The site on the ribonuclease P protein component from Treponemataceae posed a problem of mixed chemistry. Its helices and loops set aromatic and aliphatic side chains among basic residues, glutamines and an aspartate, so an antibody Fv had to cover nonpolar surface while accommodating the charges beside it.

Target sequence: MERSCLPKEERLCGAARIRDMFKKGHRYSCDGAKLFVLPNKLPYNRFVCTFKRHYGSAVQRNKARRLSKEVYRQMKSQLAVGADILLLVFPGSDTFSIRARQLYCLFKKADMFSIQSQQYETQLSEKD

Starting Fv: VH: EVTLKESGPALVKPTQTLTLTCTFSGFSLDKDRKIMGWIRQPPGKALEWLANIDWNDNKAYNPSLKNRLTISKDTSKNQVVLTMTNMDPVDTATYYCARVSKSDLDVWGQGTMVTVSS VL: DIQMTQSPSSLSASVGDRVTITCLASEDIRAGLAWYQQKPGKAPKLLIYAAAELYSGVPSRFSGSGSGTDYTLTISSLQPEDFATYYCQQDWRYPWTFGGGTKVEIK

Structure prediction before any mutation:
């Protein structure tokens, strides 16, 4: 079973910081979700998923939170570091495909994708 | 207005090294946190991605061109340079530089045709 | 490497027709897909990014859809200026890869 949890230090928390994200964060929108981004001056990103008011039941919110973290985890290695990230999810269909499209679109709009030098660095580090 | 222009030799002999320069204007690679890339297209064939470089000097290369490619930038001159070693006639193509922004490869140069022959 | 299979390789259609071009990825690319238009002798132009997002200045008759491995570009009412070759490209993982292209010919 593949684990999808984020490391504790990469989880954005704290009421004051989350309030700052909504007040000062750069905003990006796509169908069904919004993204808020602020610099954090850390060598990594921090991520949190929150919900629009009346999103659904506690069970639905927990499912959506797990889904959003898994999608983020699959993308995080492609992102530039040093940002706090808040995803606000609106009510709607809650599938992996939809969340993946939403996050990919939002990270593109936020200009957060960076290069991973996989092939070149892998080749240099291998003994062959 | 954002513009990109490729410059370099139109003709290269087999085994020689190709050096192409992309000169751009209307944005700053570093300040605007953009990615620059190189793509080629052999006559009548599909597009093939070659390399990208970002504002932090991170690089990615097409592995099928195994250690033949080097990409670098000179931000003071608004230039990105591609070097491709050991040229062969199969490398004959139009070479494009392009900018990667929020919306992917959104601005392309006009391209420069490079012919590899004796 | 992620292979992109584009179909059809060519098609002919009349002005006003609805045209659909498909692109299949060899693995899930998370909607990390762009569509480009290229006219003879010219550089490609971006039409769609992130599978369904219309690039600035692109006519609304162009639309993109799909998820996972299956993606589609649709031209809702073909115009004479839409004669071109269309390419899909995945940018989910390096190396970035393009489809083989679809040549659209106007009758």
């Amino acid at each position: 079973m593949e684990r999808s949890c984020l490391p504790k230090e990469e989880r954005l928390c704290g009421a004051a910081r989350i309030r700052d994200m909504f007040k000062k964060g750069h905003r990006y929108s796509c169908d069904g979700a919004k993204l808020f981004v602020l610099p954090n001056k850390l060598p990594y990103n921090r991520f949190v998923c929150t919900f629009k008011r009346h999103y659904g039941s506690a069970v639905q919110r927990n499912k959506a939170r797990r889904l959003s973290k898994e999608v983020y985890r699959q993308m995080k290695s492609q992102l530039a570091v040093g940002a706090d990230i808040l995803l606000l999810v609106f009510p709607g269909s809650d599938t992996f495909s939809i969340r993946a499209r939403q996050l990919y679109c939002l990270f593109k709009k936020a200009d957060m994708f960076s290069i991973q030098s996989q092939q070149y660095e892998t080749q240099l580090s291998e003994k062959d | 207005e954002v513009t990109l222009k490729e410059s370099g030799p139109a003709l290269v002999k087999p085994t020689q090294t190709l050096t192409l320069t992309c000169t751009f204007s209307g944005f700053s690679l570093d300040k605007d946190r953009k990615i620059m890339g190189w793509i080629r297209q052999p006559p009548g064939k599909a597009l093939e991605w070659l390399a990208n470089i970002d504002w932090n000097d991170n690089k990615a290369y097409n592995p099928s061109l195994k250690n033949r490619l080097t990409i670098s930038k000179d931000t003071s001159k608004n230039q990105v340079v591609l070097t491709m070693t050991n040229m062969d006639p199969v490398d004959t193509a139009t070479y494009y530089c392009a900018r990667v922004s929020k919306s992917d490869l959104d601005v392309w140069g006009q391209g420069t045709m490079v012919t590899v022959s004796s | 490497d992620i292979q992109m299979t584009q179909s059809p390789s060519s098609l002919s259609a009349s002005v006003g027709d609805r045209v659909t071009i498909t692109c299949l990825a060899s693995e899930d690319i998370r909607a990390g897909l762009a569509w480009y238009q290229q006219k003879p002798g010219k550089a490609p132009k971006l039409l769609i990014y992130a599978a369904a997002e219309l690039y600035s200045g692109v006519p609304s008759r162009f639309s993109g859809s799909g998820s996972g491995t299956d993606y589609t570009l649709t031209i809702s009412s073909l115009q004479p200026e839409d004669f071109a070759t269309y390419y899909c490209q995945q940018d989910w993982r390096y190396p970035w890869t393009f489809g083989g292209g679809t040549k659209v010919e106007i009758k």

All structures and binding outcomes here were computed, and none was measured. Binder residues are marked heavy or light, unmarked residues belong to the target, and numbering is sequential along each chain. The starting Fv was the first template, the best design so far against which a candidate was compared.

## Candidate 1

Light Y49V/Y94H replaced a framework tyrosine that grazed K109 and a CDR-L3 tyrosine that rested against I115. Relative to the template, the pair was predicted to be detrimental to binding. Light V49 had no stable contact, while light H94 met I115 and Q118. The reduced aromatic surface may have outweighed that addition.

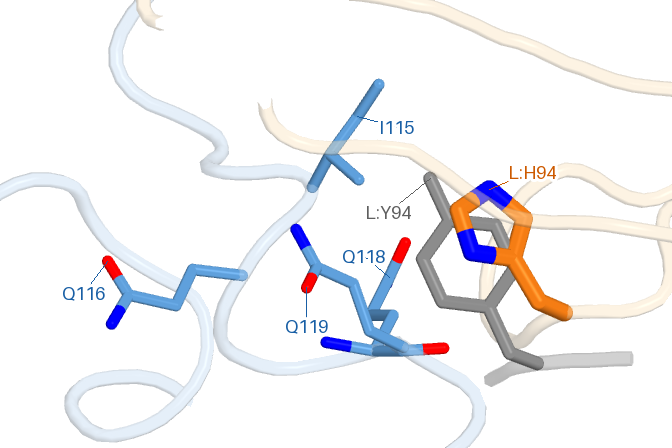
Light Y94H near I115, Q118 and Q119, with the old side chain gray, the new one orange and target residues blue. Only one of the repeated predictions is pictured each time, with dashes for its possible hydrogen bonds; some don't hold up in repeat predictions, and the text doesn't count them.

## Candidate 2

Heavy S103T altered a residue without a regular partner, and light W92F replaced a tryptophan that lay against M75, Q78 and Y104, its backbone hydrogen-bonded to Q78. The change hurt predicted binding. Heavy T103 remained unengaged, and light F92 only brushed Q78, Y104 and Q118, although light Y94 gained Q118. The smaller ring probably could not replace the indole's packing.

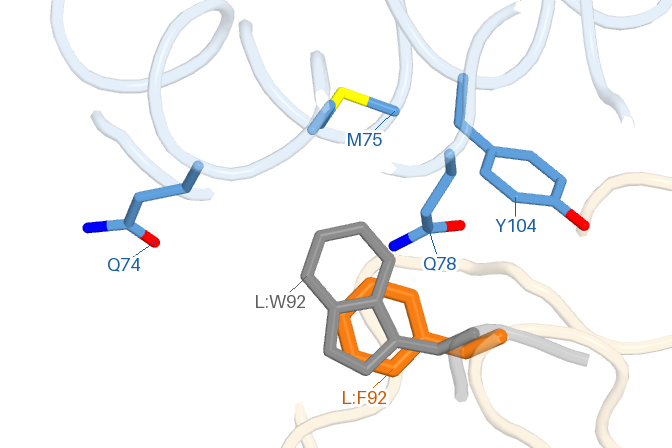
Light W92F beside M75, Q78 and Y104.

## Candidate 3

Heavy K34R and light Y94F changed a salt-bridge partner of D111 and a ring touching I115, respectively. They rendered the modelled binder less potent. Arginine preserved the bridge, but light F94 met Q118 instead of I115. Losing that nonpolar contact was a plausible cost, though neither mutation was tested alone.

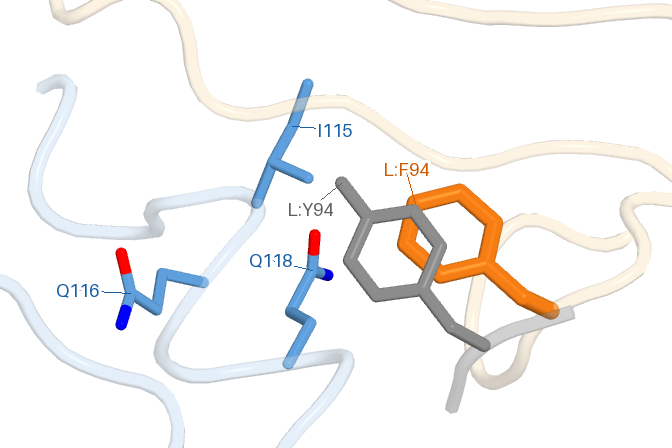
Light Y94F with I115, Q116 and Q118.

## Candidate 4

Heavy K34L removed the charge paired with D111, and light Y49H replaced the ring grazing K109. In their presence, predicted binding appeared about the same, and the template was retained. Neither new residue held a contact. In a shifted pose, heavy K102 bridged to D111, heavy K59 made a backbone hydrogen bond to Q119, and light S67 met S97, which may have compensated.

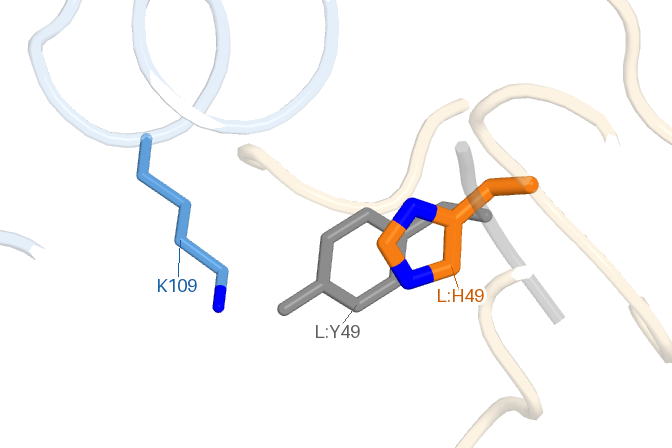
Light Y49H near K109.

## Candidate 5

Light R30L/D91Y replaced an arginine that hydrogen-bonded to Q74 and lay on F96 and A100, and an aspartate that bonded to Y104 and paired with K108. Under this variant, interaction was predicted to be strongly disfavoured. No reliable pose emerged. Putting a bulky ring where a carboxylate had served both partners was a possible cause.

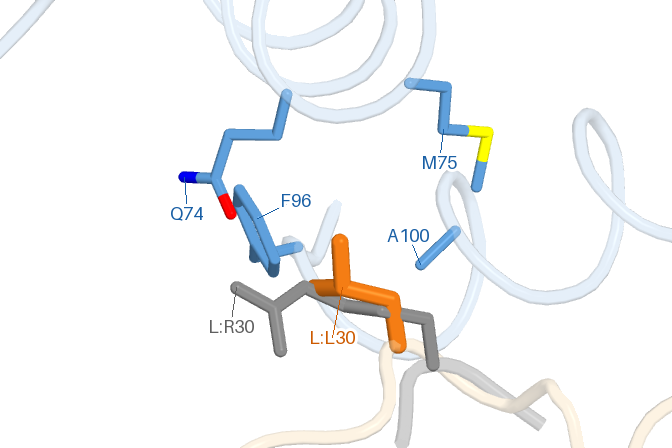
Light R30L with Q74, F96 and A100.

## Candidate 6

Heavy N52S and light G32L changed residues in marginal contact with I115 and Y104, respectively. The pair was computed to be highly detrimental to binding. The complex could not be placed with confidence, so contacts offered no explanation, though leucine may have been too large for the glycine's space.

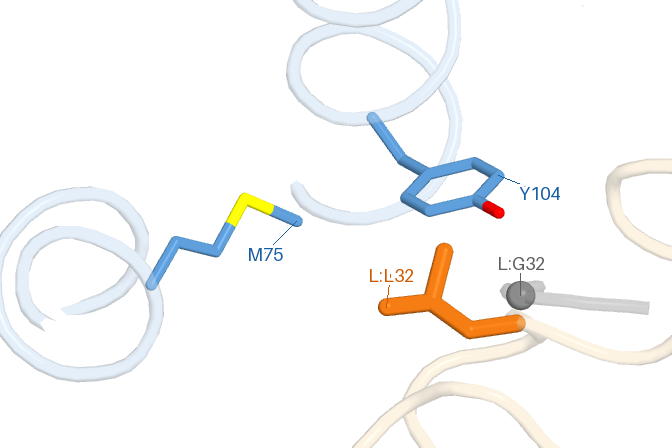
Light G32L near M75 and Y104.

## Candidate 7

Light D91N/W92F altered the CDR-L3 neighbours that together engaged M75, Q78, Y104 and K108. The change badly hurt predicted binding. The pose moved, light N91 kept the Y104 hydrogen bond without the K108 salt bridge, and light F92 only skimmed Q78 and Y104. The larger setback than in candidate 2 suggested that the charge mattered alongside the indole.

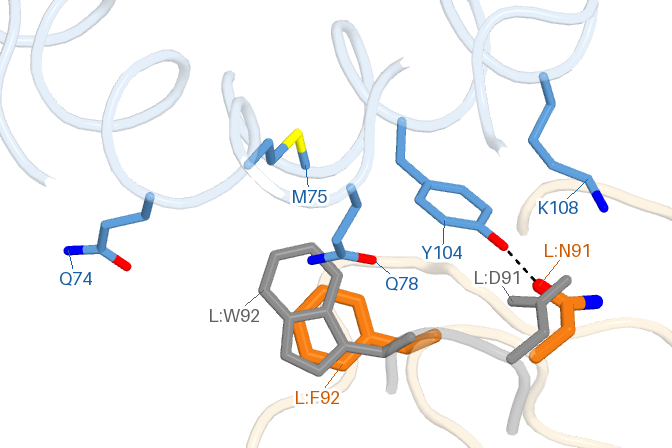
Light D91N/W92F among M75, Q78, Y104 and K108.

## Candidate 8

Heavy N58G/S101H replaced a CDR-H2 asparagine lying against I115 and a CDR-H3 serine grazing K108 and D111. The mutations rendered the binder more potent in prediction, and this became the template. Heavy G58 and heavy H101 made only faint contacts, but heavy K102 gained a backbone-to-backbone hydrogen bond with K109, heavy S103 a backbone bond to K108, and light D91 packing against Y104. The benefit seemed indirect, perhaps from loop adjustment.

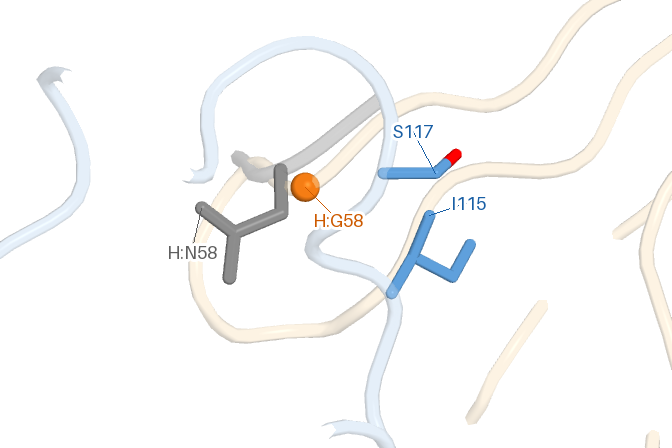
Heavy N58G near I115 and S117.

## Candidate 9

Heavy H101M/L105N changed the histidine brushing D111 and a CDR-H3 leucine with no lasting contact. In their presence, modelled binding appeared enhanced, and both entered the template. Methionine packed against D111 while asparagine hydrogen-bonded to it, and heavy K102 settled against K108. This fuller engagement of D111 probably outweighed the loss of CDR-H3 backbone bonds to K108, K109 and D111.

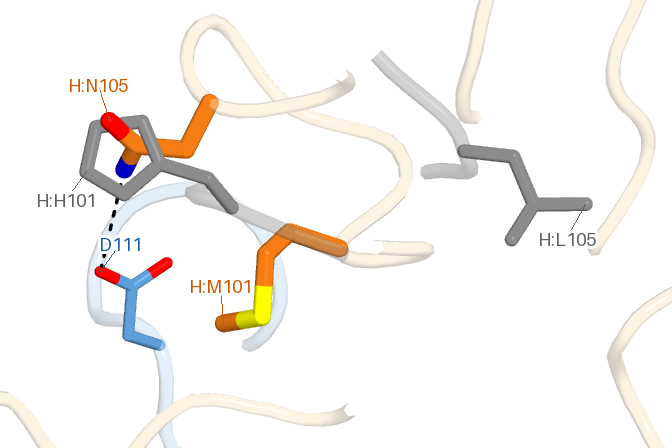
Heavy H101M/L105N around D111, with the old binder laid onto the new pose.

## Candidate 10

Heavy K34R/K102Y replaced the lysines that paired with D111 and lay against K108. Under this variant, computed interaction was heavily disfavoured. Both new residues preserved those contacts, but heavy N105 lost its hydrogen bond to D111. That loss, or reduced positive charge near D111, may have contributed, though the contacts hardly explained so large a decline.

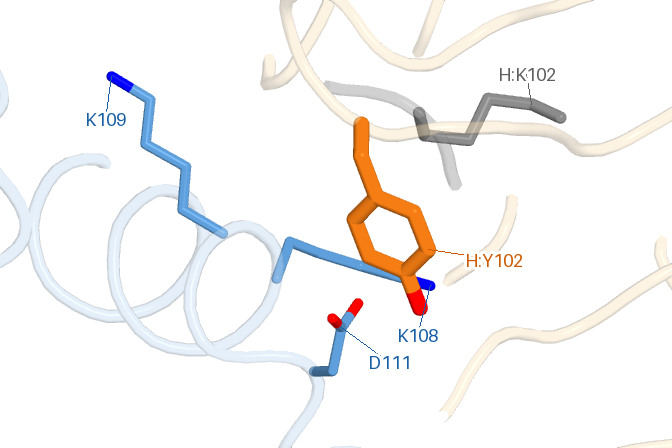
Heavy K102Y near K108, K109 and D111, with the old binder superposed on the new pose.

## Candidate 11

Heavy G58Y and light R30Y put rings in place of the glycine skimming I115 and the arginine touching Q74, F96 and A100. The pair was expected to be detrimental relative to the template. Heavy Y58 reached I115 and Q116, and light Y30 kept only F96. Heavy K34 and heavy M101 lost D111, and heavy D54 lost its bond to I115, suggesting that the added bulk displaced more useful interactions.

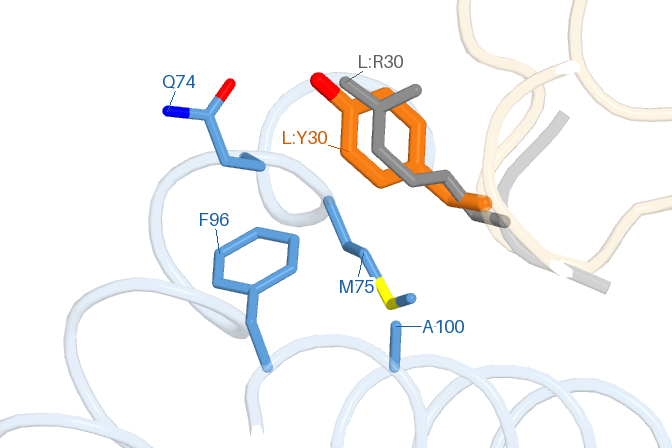
Light R30Y beside Q74, F96 and A100.

## Candidate 12

Heavy D54K reversed the charge of a residue bonded to the I115 backbone, and light W92P replaced the tryptophan contacting M75, Q78 and Y104. The change severely hurt predicted binding. No dependable pose was found. Lysine cannot accept the aspartate's hydrogen bond, and proline removes the indole while constraining the backbone, so either could have been responsible.

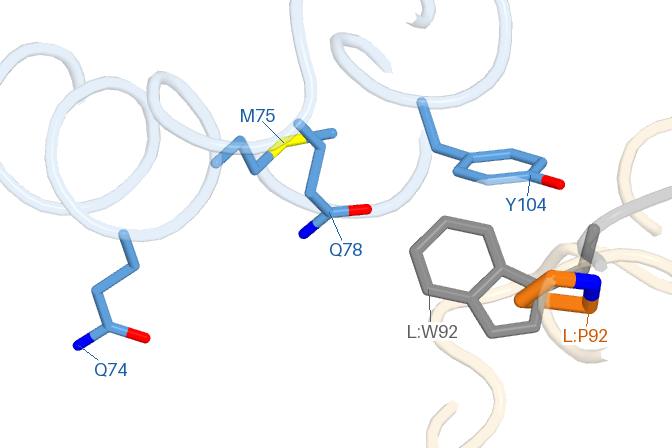
Light W92P with M75, Q78 and Y104.

## Candidate 13

Light R30I/Y55F replaced the CDR-L1 arginine at Q74, F96 and A100 and a CDR-L2 tyrosine without a stable contact. The pair rendered the modelled binder more potent and was carried into the template. Light I30 touched only F96 and light F55 stayed unengaged, while heavy S103 gained packing against K108 and light A50 against Y104. A compact hydrophobe may have suited F96, but the credit could not be divided.

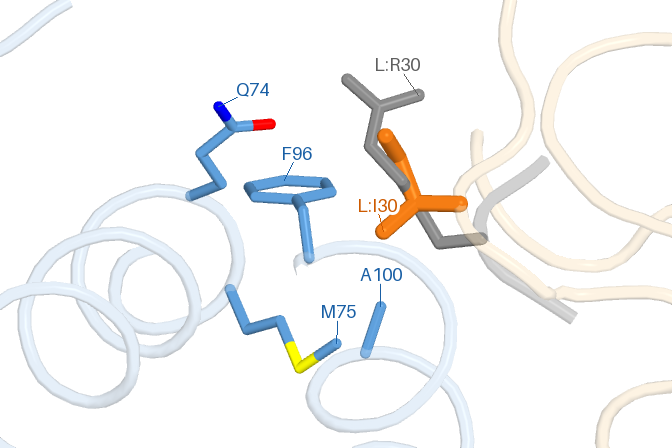
Light R30I near Q74, F96 and A100.

## Candidate 14

Heavy D54T/S103F changed the aspartate bonded to the I115 backbone and the serine against K108. In their presence, predicted binding appeared greatly diminished. Heavy T54 still touched I115 but bonded to Q118, and heavy F103 lay on F113 and S114. The pose moved, and heavy K34 and heavy M101 lost D111, probably a poor exchange for the new contacts.

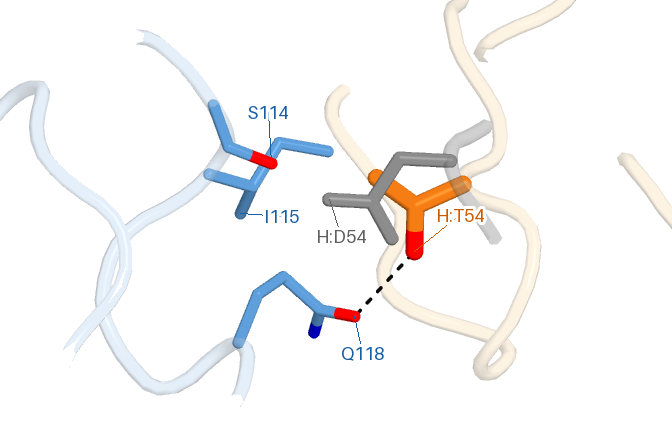
Heavy D54T near S114, I115 and Q118, with the old binder laid onto the new pose.

## Candidate 15

Heavy K34Y and light A50P replaced the lysine paired with D111 and the alanine nestled against Y104 and C105. Under this variant, interaction was expected to be strongly disfavoured. Heavy Y34 found no steady partner, and light P50 kept only Y104. Heavy K102 took over the D111 bridge in a shifted pose, as in candidate 4, so lost packing at C105, K108 and D111 was the likelier cost.

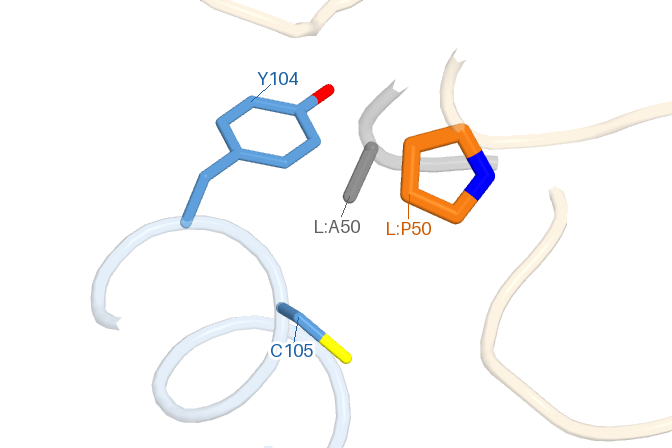
Light A50P beside Y104 and C105.

## Candidate 16

Heavy R33M/K59F removed peripheral charges, the first grazing A80 and D111 and the second I115. Relative to the template, the pair was predicted to be detrimental. Heavy M33 brushed A80, and heavy F59 brushed I115 and Q118. Light-chain packing was lost at Y104, K108 and K109, a distant effect that the local contacts did not explain.

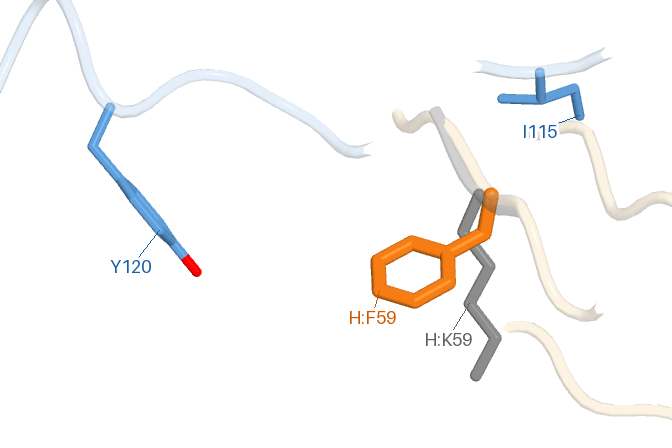
Heavy K59F near I115 and Y120.

## What the target favoured

Candidate 13 was the best design, with predicted binding far better than the start. It carried heavy N58G/S101M/L105N and light R30I/Y55F.

Final Fv: VH: EVTLKESGPALVKPTQTLTLTCTFSGFSLDKDRKIMGWIRQPPGKALEWLANIDWNDGKAYNPSLKNRLTISKDTSKNQVVLTMTNMDPVDTATYYCARVMKSDNDVWGQGTMVTVSS VL: DIQMTQSPSSLSASVGDRVTITCLASEDIIAGLAWYQQKPGKAPKLLIYAAAELFSGVPSRFSGSGSGTDYTLTISSLQPEDFATYYCQQDWRYPWTFGGGTKVEIK

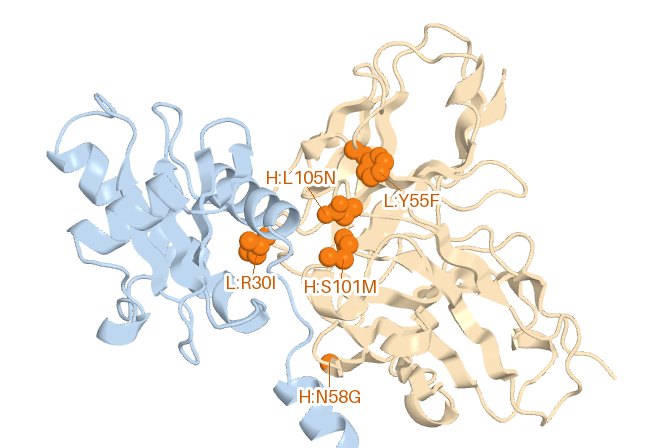
The final complex, with the target pale blue, the binder pale orange and side chains differing from the start as orange spheres.

On the helical surface, the predictions favoured a carboxylate at light 91 for Y104 and K108, a broad indole at light 92 against M75 and Y104, and small residues at light 32 and light 50. Isoleucine at light 30 covered F96, while light E53 paired with K109. At the loops, they favoured surrounding D111 with a positive charge at heavy 34, flexible nonpolar packing at heavy 101 and an amide at heavy 105. I115 was held by a hydrogen-bond acceptor at heavy 54 and tyrosine at light 94.

Because mutations came in pairs, these preferences remained inferences. The predictions argued against shrinking light W92, neutralising light D91, replacing heavy D54, or introducing proline at contact positions. They also disfavoured candidates with new aromatic rings in the heavy loops, where any added contact came with losses elsewhere.